# Side-chain replacements in a nanobody against a Streptomyces LexA family protein

## Starting design

The starting design is a 121-residue nanobody (VHH) that sits against a mostly helical surface of a LexA family protein from an unclassified Streptomyces. The target sequence may represent only one domain.

Target sequence: MGCVIRLTARRLQILETITAHVAAHGVGPSIRELGGAVGLTSSSSVAHQLTQLERGGCLVRTGRAWSTAELTATAVRRLAASR

Starting design: EVQLVESGGGLVQPGGSLRLSCAASGSIFGAIVKAWYRQAPGKGRELVAGINSNGGTFYADSVKGRFTISRDNAKNTLYLQMNSLRPEDTAVYYCAFPIVDARRAKIIVYWGQGTLVTVSS

The predicted pose of the binder on its target:
Amino acid sequence: MGCVIRLTARRLQILETITAHVAAHGVGPSIRELGGAVGLTSSSSVAHQLTQLERGGCLVRTGRAWSTAELTATAVRRLAASR
Amino acid sequence: EVQLVESGGGLVQPGGSLRLSCAASGSIFGAIVKAWYRQAPGKGRELVAGINSNGGTFYADSVKGRFTISRDNAKNTLYLQMNSLRPEDTAVYYCAFPIVDARRAKIIVYWGQGTLVTVSS
């Protein structure tokens, strides 16, 4: 199942922020860190977007925490194409 | 073949300001975000500020309201305006550009050499 959902501006910002955070830390951002970065005011709104990205095949997690999320290969290709 | 060169670091008193520059050479067509990172002595590297592909900016909580990231796309240059500097901002500052290798479905991060910022009374 590839990353076939629509990548709205907010979803792109989320994926880009995850990428930048992984570059520094080797793991993705927490819900709080991500919310601040993309302008979502509640943790539940952030979690909803992340769940939609995961269900849509754009993120996978290696553990239970969202900091273990990684972009799928298809999501990476879509970021390249969206530019 | 992307090369990043940071400049603008130096010694400054608490409350002072510095402007960092990051000049990119080579192709940056695959860059998905442009960001500043820092590493203080004895600590891990942390994300300071970033600007994404649509121009949206984001900041670490510790620098919000004091630091401003900006870019000049014509010059392939990224900036970090640092105001109200504190001793805890002392670090080597790096710019980094994650580049998508679409063929390999892989993100490759290019780093600059770093520029030292020291905030000391």
């Amino acid at each position: 199942m590839g990353c076939v959902i629509r990548l709205t501006a907010r979803r792109l910002q989320i994926l880009e922020t995850i990428t930048a955070h992984v570059a520094a830390h080797g793991v993705g951002p927490s819900i709080r860190e991500l919310g601040g970065a993309v302008g979502l005011t509640s943790s539940s709104s952030v979690a909803h977007q992340l769940t939609q990205l995961e269900r849509g095949g754009c993120l996978v997690r290696t553990g239970r925490a969202w900091s273990t999320a990684e972009l799928t290969a298809t999501a990476v290709r879509r970021l390249a194409a969206s530019r | 073949e992307v090369q990043l060169v940071e400049s603008g670091g130096g010694l400054v008193q608490p409350g002072g300001s510095l402007r960092l520059s990051c000049a990119a050479s080579g192709s940056i067509f695959g860059a998905i975000v442009k960001a500043w990172y820092r590493q203080a002595p004895g600590k891990g590297r942390e994300l300071v500020a970033g600007i994404n592909s649509n121009g949206g900016t984001f900041y670490a909580d510790s620098v919000k309201g004091r630091f401003t990231i900006s870019r000049d796309n014509a010059k392939n240059t990224l900036y970090l305006q640092m105001n109200s500097l504190r001793p805890e901002d002392t670090a080597v500052y790096y710019c980094a550009f994650p580049i998508v290798d679409a063929r390999r479905a892989k993100i490759i991060v290019y780093w600059g050499q770093g520029t030292l910022v020291t905030v000391s009374s």

All structures and binding outcomes here are computed predictions, not measurements. Numbering is sequential along each chain, not by an antibody scheme.

In CDR1, I32 and V33 lie against target T19, L79 and A20, and the A31 backbone hydrogen-bonds to target R83. In CDR2, N52 and S53 meet target E16, while F58 covers target A20 and A37. CDR3 lays P98, V100, A105, I107 and V109 across target T19, A23 and the helix spanning A73 to A80. In the framework, Y37 and L47 contact target A20, and D61 forms a salt bridge with target R32.

Each trial makes replacements in the current lead, initially the starting design, and is compared with it.

## Trial 1: F29→W + S53→D + F58→T

Binding to the target under F29→W + S53→D + F58→T is predicted to be severely impaired. No reliable pose emerges, so explanations rest on the old contacts. F29 in CDR1 only grazes target R83, but S53 hydrogen-bonds to target E16, which aspartate would probably repel. Threonine also lacks the broad ring with which F58 covers target A20 and A37. The starting design remains the current lead.

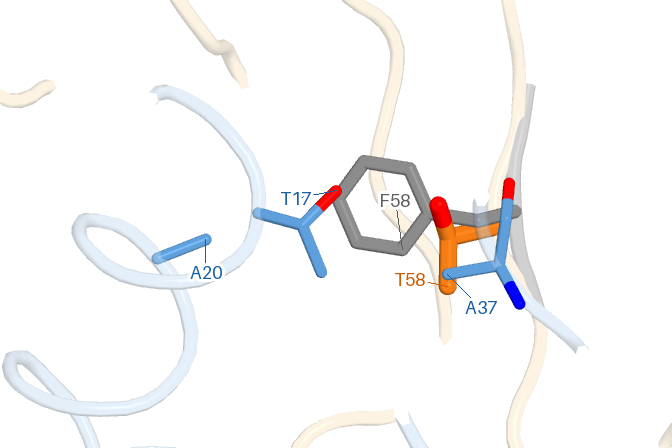
F58→T is laid onto the earlier design's pose beside target T17, A20 and A37, with the old side chain gray, the new one orange and target residues blue. The close-ups each come from a single predicted structure, whose polar contacts are dashed; the description keeps to bonds found in a majority of the models.

## Trial 2: G30→V + I32→T

Carrying G30→V + I32→T, the binder is expected to attach much less firmly. Its position on the target becomes uncertain. Threonine is smaller and more polar than I32, which rests against target T19 and L79. G30 has no stable contact, although valine could restrict the shape of CDR1. Neither replacement is kept.

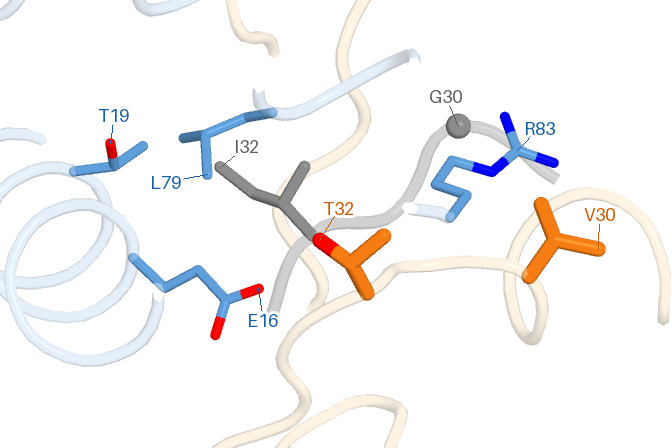
I32→T and G30→V are shown with target E16, T19, L79 and R83.

## Trial 3: I32→V + A105→E

Incorporating I32→V + A105→E is predicted to reduce affinity sharply. Again the complex has no dependable arrangement. Valine shortens the side chain reaching target T19 and L79. In CDR3, A105 fits against target A73 and R77, and glutamate may be too large there despite the neighboring positive charge. The current lead is unchanged.

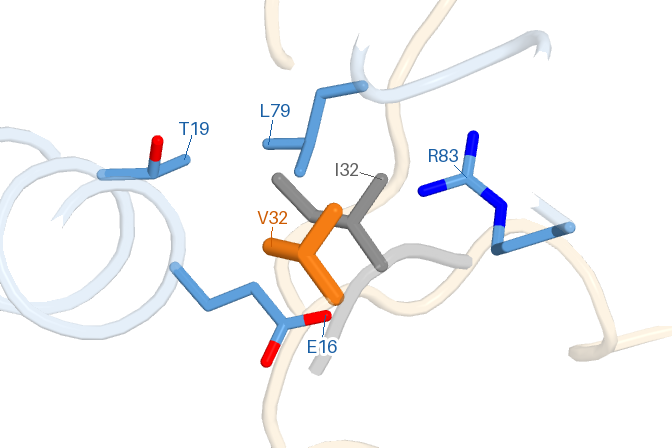
I32→V is shown with target E16, T19, L79 and R83.

## Trial 4: P98→N + V100→A

Modelled binding under P98→N + V100→A is greatly improved. Where P98 simply leans on target T19, N98 hydrogen-bonds to both its side chain and its backbone. The smaller A100 shifts from target V76 and A80 to L79 and A80, and binder V33 gains contact with target E16. An amide suits the threonine hydroxyl, and alanine may let CDR3 settle closer to the helix, but their contributions cannot be separated. This variant becomes the current lead.

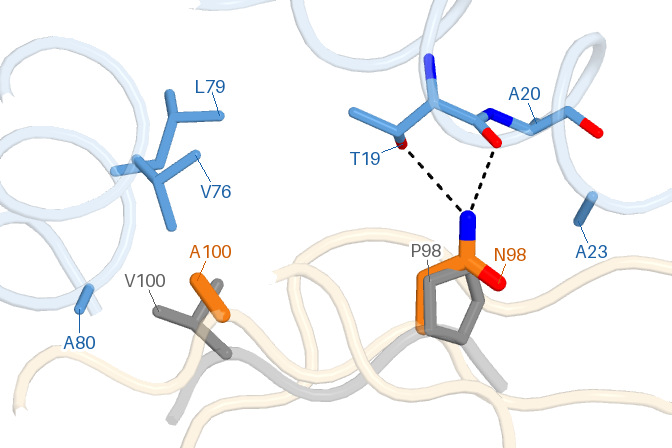
V100→A and P98→N are shown with target T19, V76, L79 and A80.

## Trial 5: A31→Y + V33→R + A100→Y

With A31→Y + V33→R + A100→Y, the binder is predicted to hold the target far less firmly. No convincing pose is found. All three side chains grow considerably. A31 only skirts target R83, but V33 already abuts target E16 and A100 abuts L79 and A80. Crowding is a plausible cause, even though arginine could in principle pair with E16. The replacements are dropped.

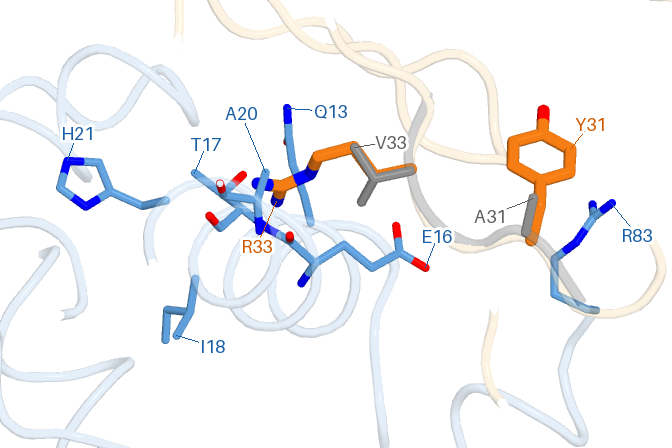
V33→R and A31→Y are laid onto the earlier design's pose near target E16, A20 and R83.

## Trial 6: I32→E + A100→L

Introducing I32→E + A100→L is expected to lower affinity drastically. The binder has no well-defined placement. In the current lead, I32 touches target E16, T19, L79 and R83, so glutamate would bring negative charge beside E16 and a nonpolar leucine. L100 may also overfill the space at target L79 and A80. The current lead stands.

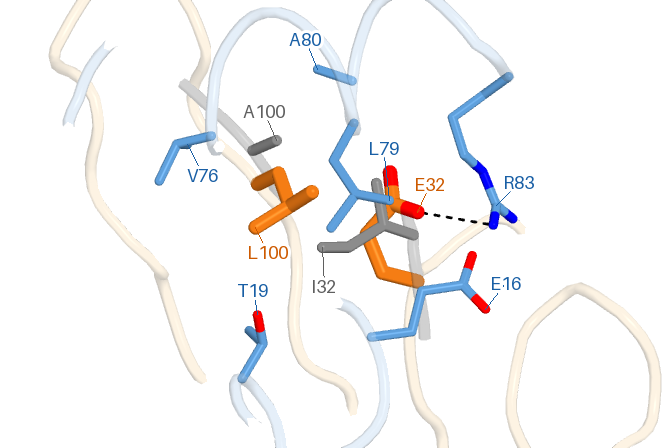
I32→E and A100→L are shown with target E16, T19, L79, A80 and R83.

## Trial 7: S53→Q + N98→R

Predicted binding under S53→Q + N98→R is heavily impaired. The variant yields no trustworthy pose. Both replacements lengthen short hydrogen-bonding residues: S53 engages target E16 through its backbone and side chain, and N98 engages target T19. The new groups can also donate hydrogen bonds, but may overshoot these partners. Neither is retained.

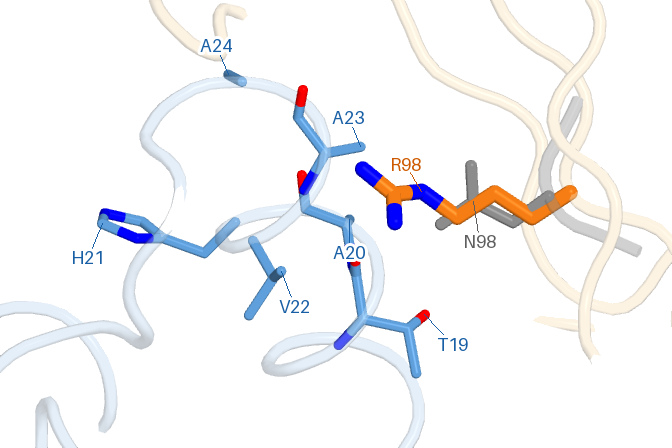
N98→R is laid onto the earlier design's pose near target T19, A20 and A23.

## Trial 8: N52→S + N54→K + I107→L

Carrying N52→S + N54→K + I107→L, the binder is expected to attach less firmly. N52 lies against target Q13 and E16, whereas S52 merely brushes E16. Binder S53 loses its hydrogen bonds to that glutamate, and I32 loses contact with it. K54 gains a bond to the backbone of target S82, and the binder's T57 backbone gains one to target Q13. L107 keeps the isoleucine's contacts with target T19 and V76, so the looser hold on E16 is the likelier cause. The variant is set aside.

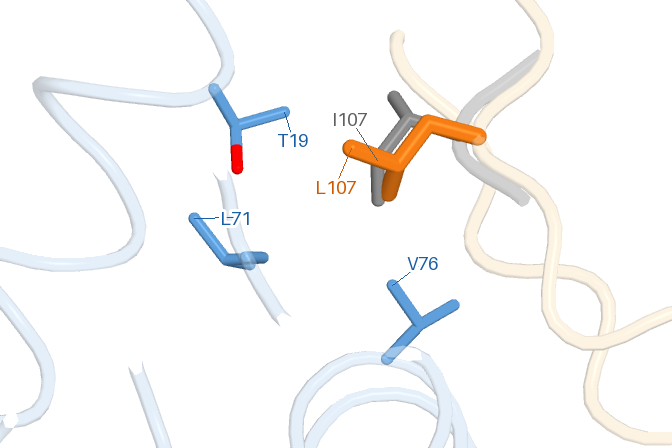
I107→L is shown with target T19, L71 and V76.

## Trial 9: S53→G + A100→G

Incorporating S53→G + A100→G is predicted to cut affinity substantially. G53 loses the serine's hydrogen bonds to target E16 and only grazes target R83. G100 gives up close contact with target L79 and A80. New bonds from binder N52 to target E16 and from the T57 backbone to target Q13 apparently do not compensate. Both glycines may also loosen their loops. The current lead is retained.

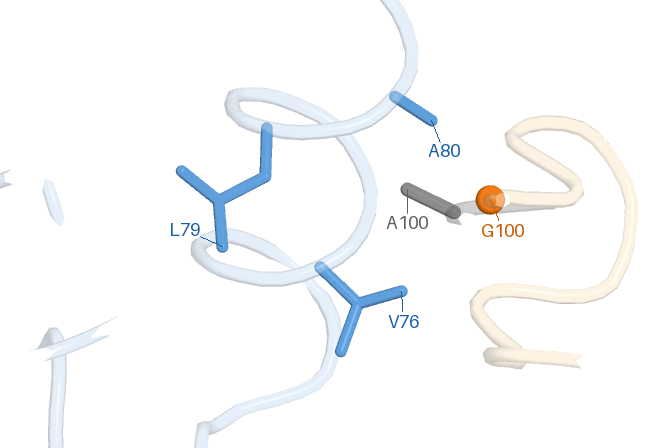
A100→G is shown with target V76, L79 and A80.

## Trial 10: A31→P + A102→G

Computed binding under A31→P + A102→G is essentially preserved. P31 loses the alanine's faint contact with target R83, and G102, like A102, only skims target R77 and A80. Both positions appear peripheral, which would explain the tolerance. With no clear gain, the pair is not carried forward.

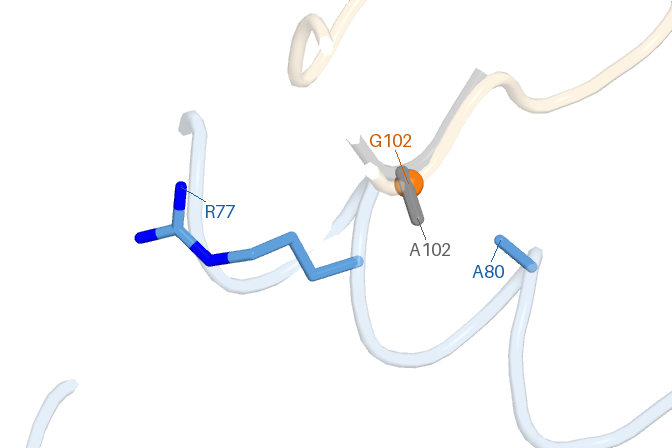
A102→G is shown with target R77 and A80.

## Trial 11: N52→H + T57→A

Bearing N52→H + T57→A, the binder is predicted to attach more firmly. H52 keeps the asparagine's contacts with target Q13 and E16 and adds a hydrogen bond to E16, while binder N54 gains one to target Q13. A57 gives up only marginal contacts with target Q13 and A37. Histidine offers a flat surface and a donor suited to a carboxylate, making it a plausible contributor, though it is not tested alone. This variant becomes the current lead.

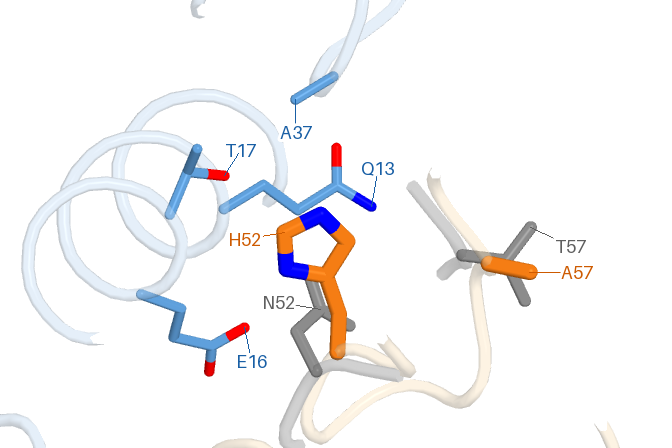
N52→H and T57→A are shown with target Q13, E16, T17 and A37.

## Trial 12: G30→Q + A100→G

Introducing G30→Q + A100→G is expected to leave affinity about the same. Q30 reaches target R83, which glycine scarcely touches, while G100 again loses close contact with target L79 and A80. Binder V33 and N98 gain contacts with target A20 and T19, respectively. Glycine is thus tolerable at position 100 here. This suggests that S53→G matters more in trial 9, although Q30 may be offsetting a loss. The current lead is unchanged.

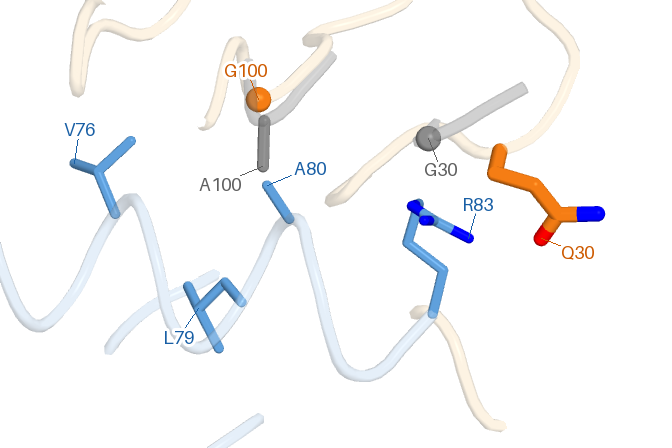
A100→G and G30→Q are shown with target V76, L79, A80 and R83.

## Trial 13: G30→E + H52→Q

Binding under G30→E + H52→Q is predicted to be strongly impaired. E30 rests against target R83 without forming a salt bridge. Q52 still touches target Q13 and E16, but trades the histidine's hydrogen bond to E16 for bonds to target Q13 and T17. Binder N54 loses its bond to Q13. The bond to the charged E16 may be worth more than its substitutes, but the contacts do not fully explain so large a drop. Both replacements are discarded.

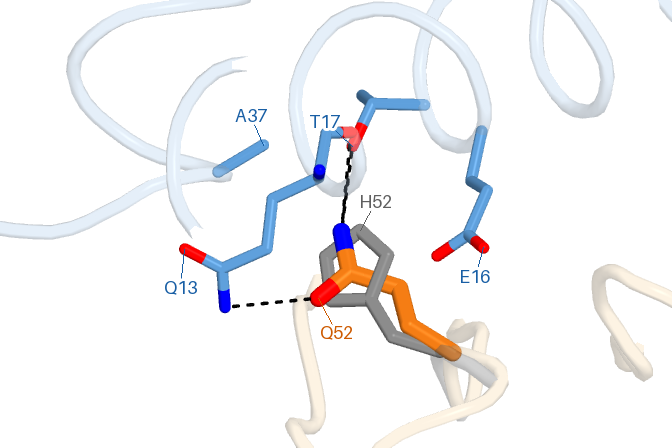
H52→Q is shown with target Q13, E16, T17 and A37.

## Trial 14: A31→V + I32→R + V109→T

Carrying A31→V + I32→R + V109→T, the binder is expected to attach more firmly. Binder R32 keeps the isoleucine's contacts with target E16 and L79, and adds a salt bridge to E16 and hydrogen bonds to the backbone of target L79 and S82. Its aliphatic stem suits the leucine, while its charged tip suits the carboxylate and backbone carbonyls. V31 has no persistent contact, and T109 makes weaker contact with target A23 than valine does. Arginine is therefore the probable contributor, though it is not isolated. All three enter the current lead.

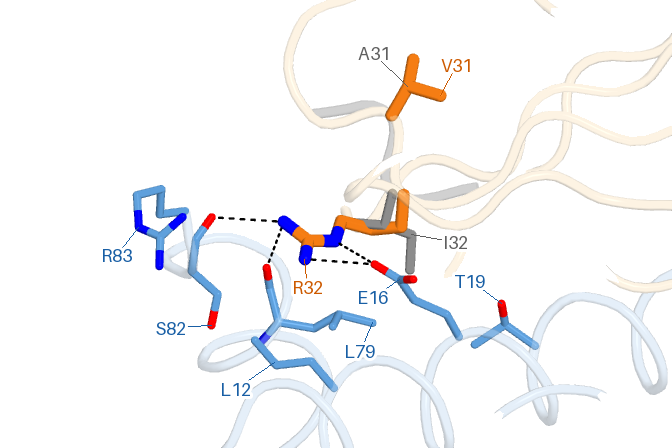
I32→R and A31→V are shown with target E16, T19, L79, S82 and R83.

## Trial 15: R32→K + S53→F

Incorporating R32→K + S53→F is not predicted to alter affinity appreciably. K32 loses the salt bridge to target E16, but keeps the bonds to the backbone of target L79 and S82 and adds contacts with target A80 and the S82 side chain. F53 loses the serine's side-chain bond to E16, yet retains the backbone bond and lies against target R83. Gains and losses may balance, so neither the salt bridge nor the hydroxyl appears indispensable. The current lead stays in place.

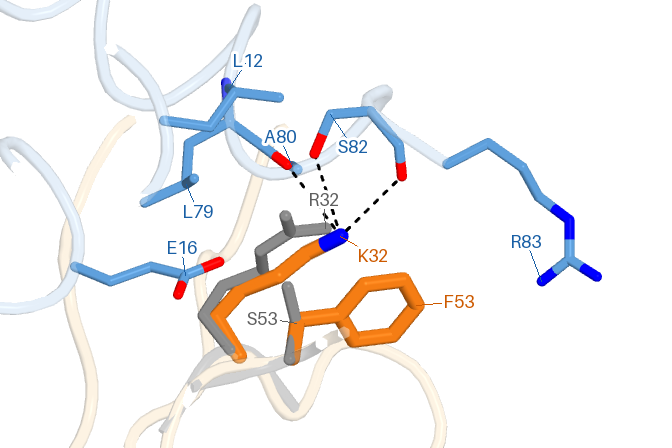
R32→K and S53→F are shown with target E16, L79, A80, S82 and R83.

## Trial 16: V33→I + F58→M + A102→D

Modelled binding under V33→I + F58→M + A102→D is greatly impaired. I33 adds target A20 to the valine's contact with E16, while M58 keeps target A37 but moves from A20 to T17. D102 gains a backbone hydrogen bond to target R77. Elsewhere, binder R45, L47 and H52 lose contacts with target H25, H21 and the A37 backbone, respectively. Extra bulk at position 33 or loss of the ring at 58 may shift how the nanobody sits. The variant is not kept.

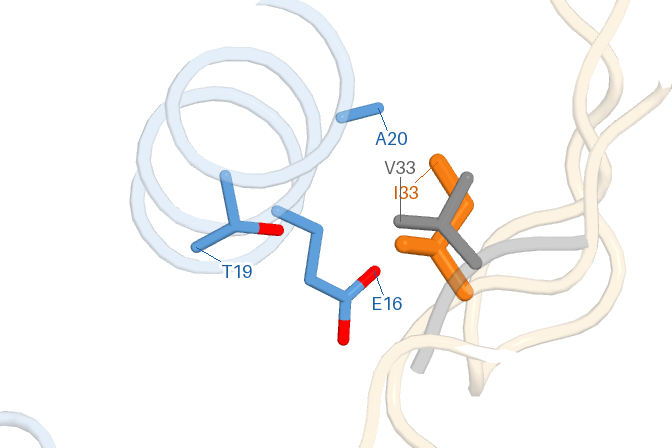
V33→I is shown with target E16, T19 and A20.

## Trial 17: V33→L + H52→S + F58→L

With V33→L + H52→S + F58→L, the binder is predicted to attach far less firmly. L33 moves from target E16 to A20. S52 loses the histidine's hydrogen bonds to target E16 and A37, and L58 loses target A20 and only brushes Q13, T17 and A37. Binder S53 loses its backbone bond to E16, and L47 loses target H21. Removing both rings probably leaves this surface poorly covered, despite a new bond from binder K64 to the backbone of target G36. The current lead is retained.

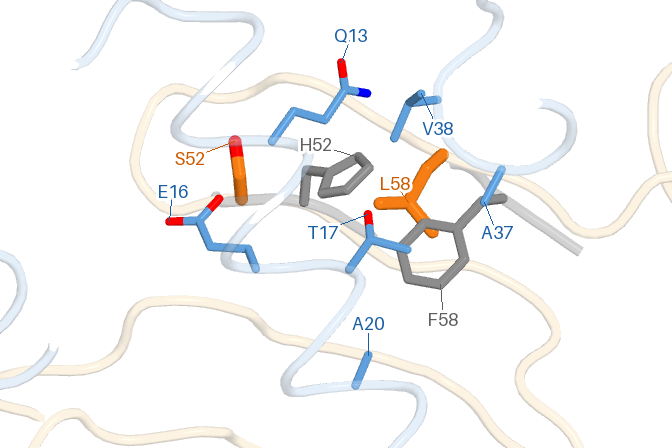
H52→S and F58→L are shown with target Q13, E16, T17, A20 and A37.

## Trial 18: K106→R + I107→G

Introducing K106→R + I107→G is expected to reduce affinity steeply. The binder's placement cannot be resolved. K106 hardly reaches target V76, and arginine preserves its charge. Glycine, however, removes the hydrophobic side chain with which I107 spans target T19 and V76, making it the more likely cause. Neither replacement is adopted.

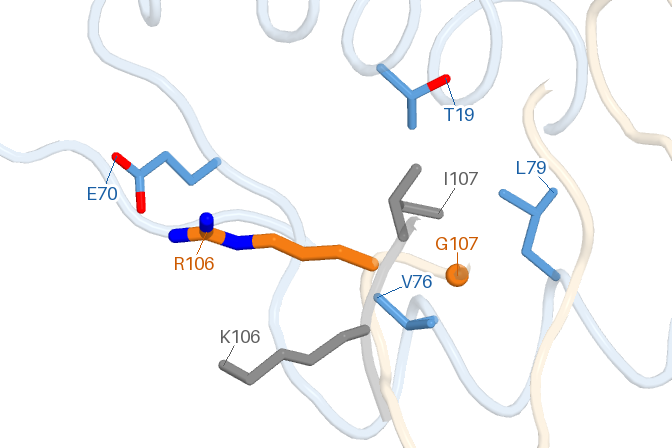
K106→R and I107→G are laid onto the earlier design's pose near target T19, V76 and L79.

## Final design

The best design overall comes from trial 14 and carries A31→V + I32→R + N52→H + T57→A + P98→N + V100→A + V109→T. Its interface is modelled with confidence, and it is predicted to bind far better than the starting design.

Final sequence: EVQLVESGGGLVQPGGSLRLSCAASGSIFGVRVKAWYRQAPGKGRELVAGIHSNGGAFYADSVKGRFTISRDNAKNTLYLQMNSLRPEDTAVYYCAFNIADARRAKIITYWGQGTLVTVSS

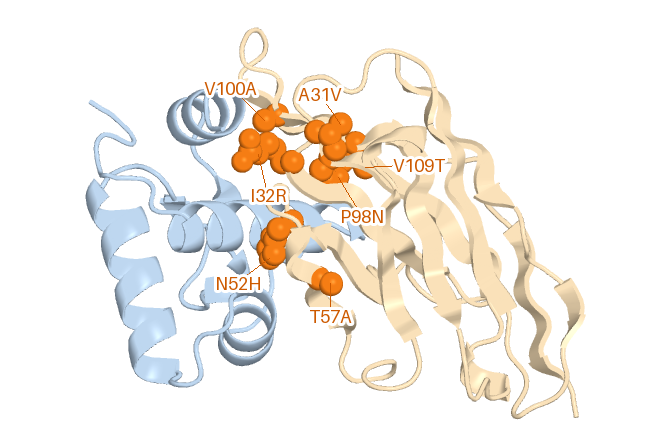
The whole final complex is shown with the target pale blue, the binder pale orange and the side chains that differ from the start as orange spheres.

## What the target wants from a binder

Every trial combines replacements, so preferences at single positions are inferences. The predictions favor hydrogen-bond donors and positive charge around target E16. Binder position 32 suits arginine, or lysine alongside F53, reaching the backbone of target L79 and S82. Position 52 suits histidine, and position 53 should keep its backbone bond to E16, as serine and phenylalanine do.

In CDR3, the predictions favor asparagine at 98 for target T19, a small residue at 100 for L79 and A80, and a branched hydrophobic residue at 107 for T19 and V76. They also support keeping binder V33, F58 and A105. The framework adds unvaried contacts, including Y37 and L47 at target A20 and the salt bridge from D61 to target R32.

The changes to avoid, on these predictions, are extra bulk at 33 or 100, shorter side chains at 32, 52 or 107, and loss of the ring at 58. Every variant with a new acidic residue also fares much worse, though charge is never isolated as the cause. Added hydrogen bonds alone do not ensure better predicted binding, particularly when existing bonds to target E16 are lost.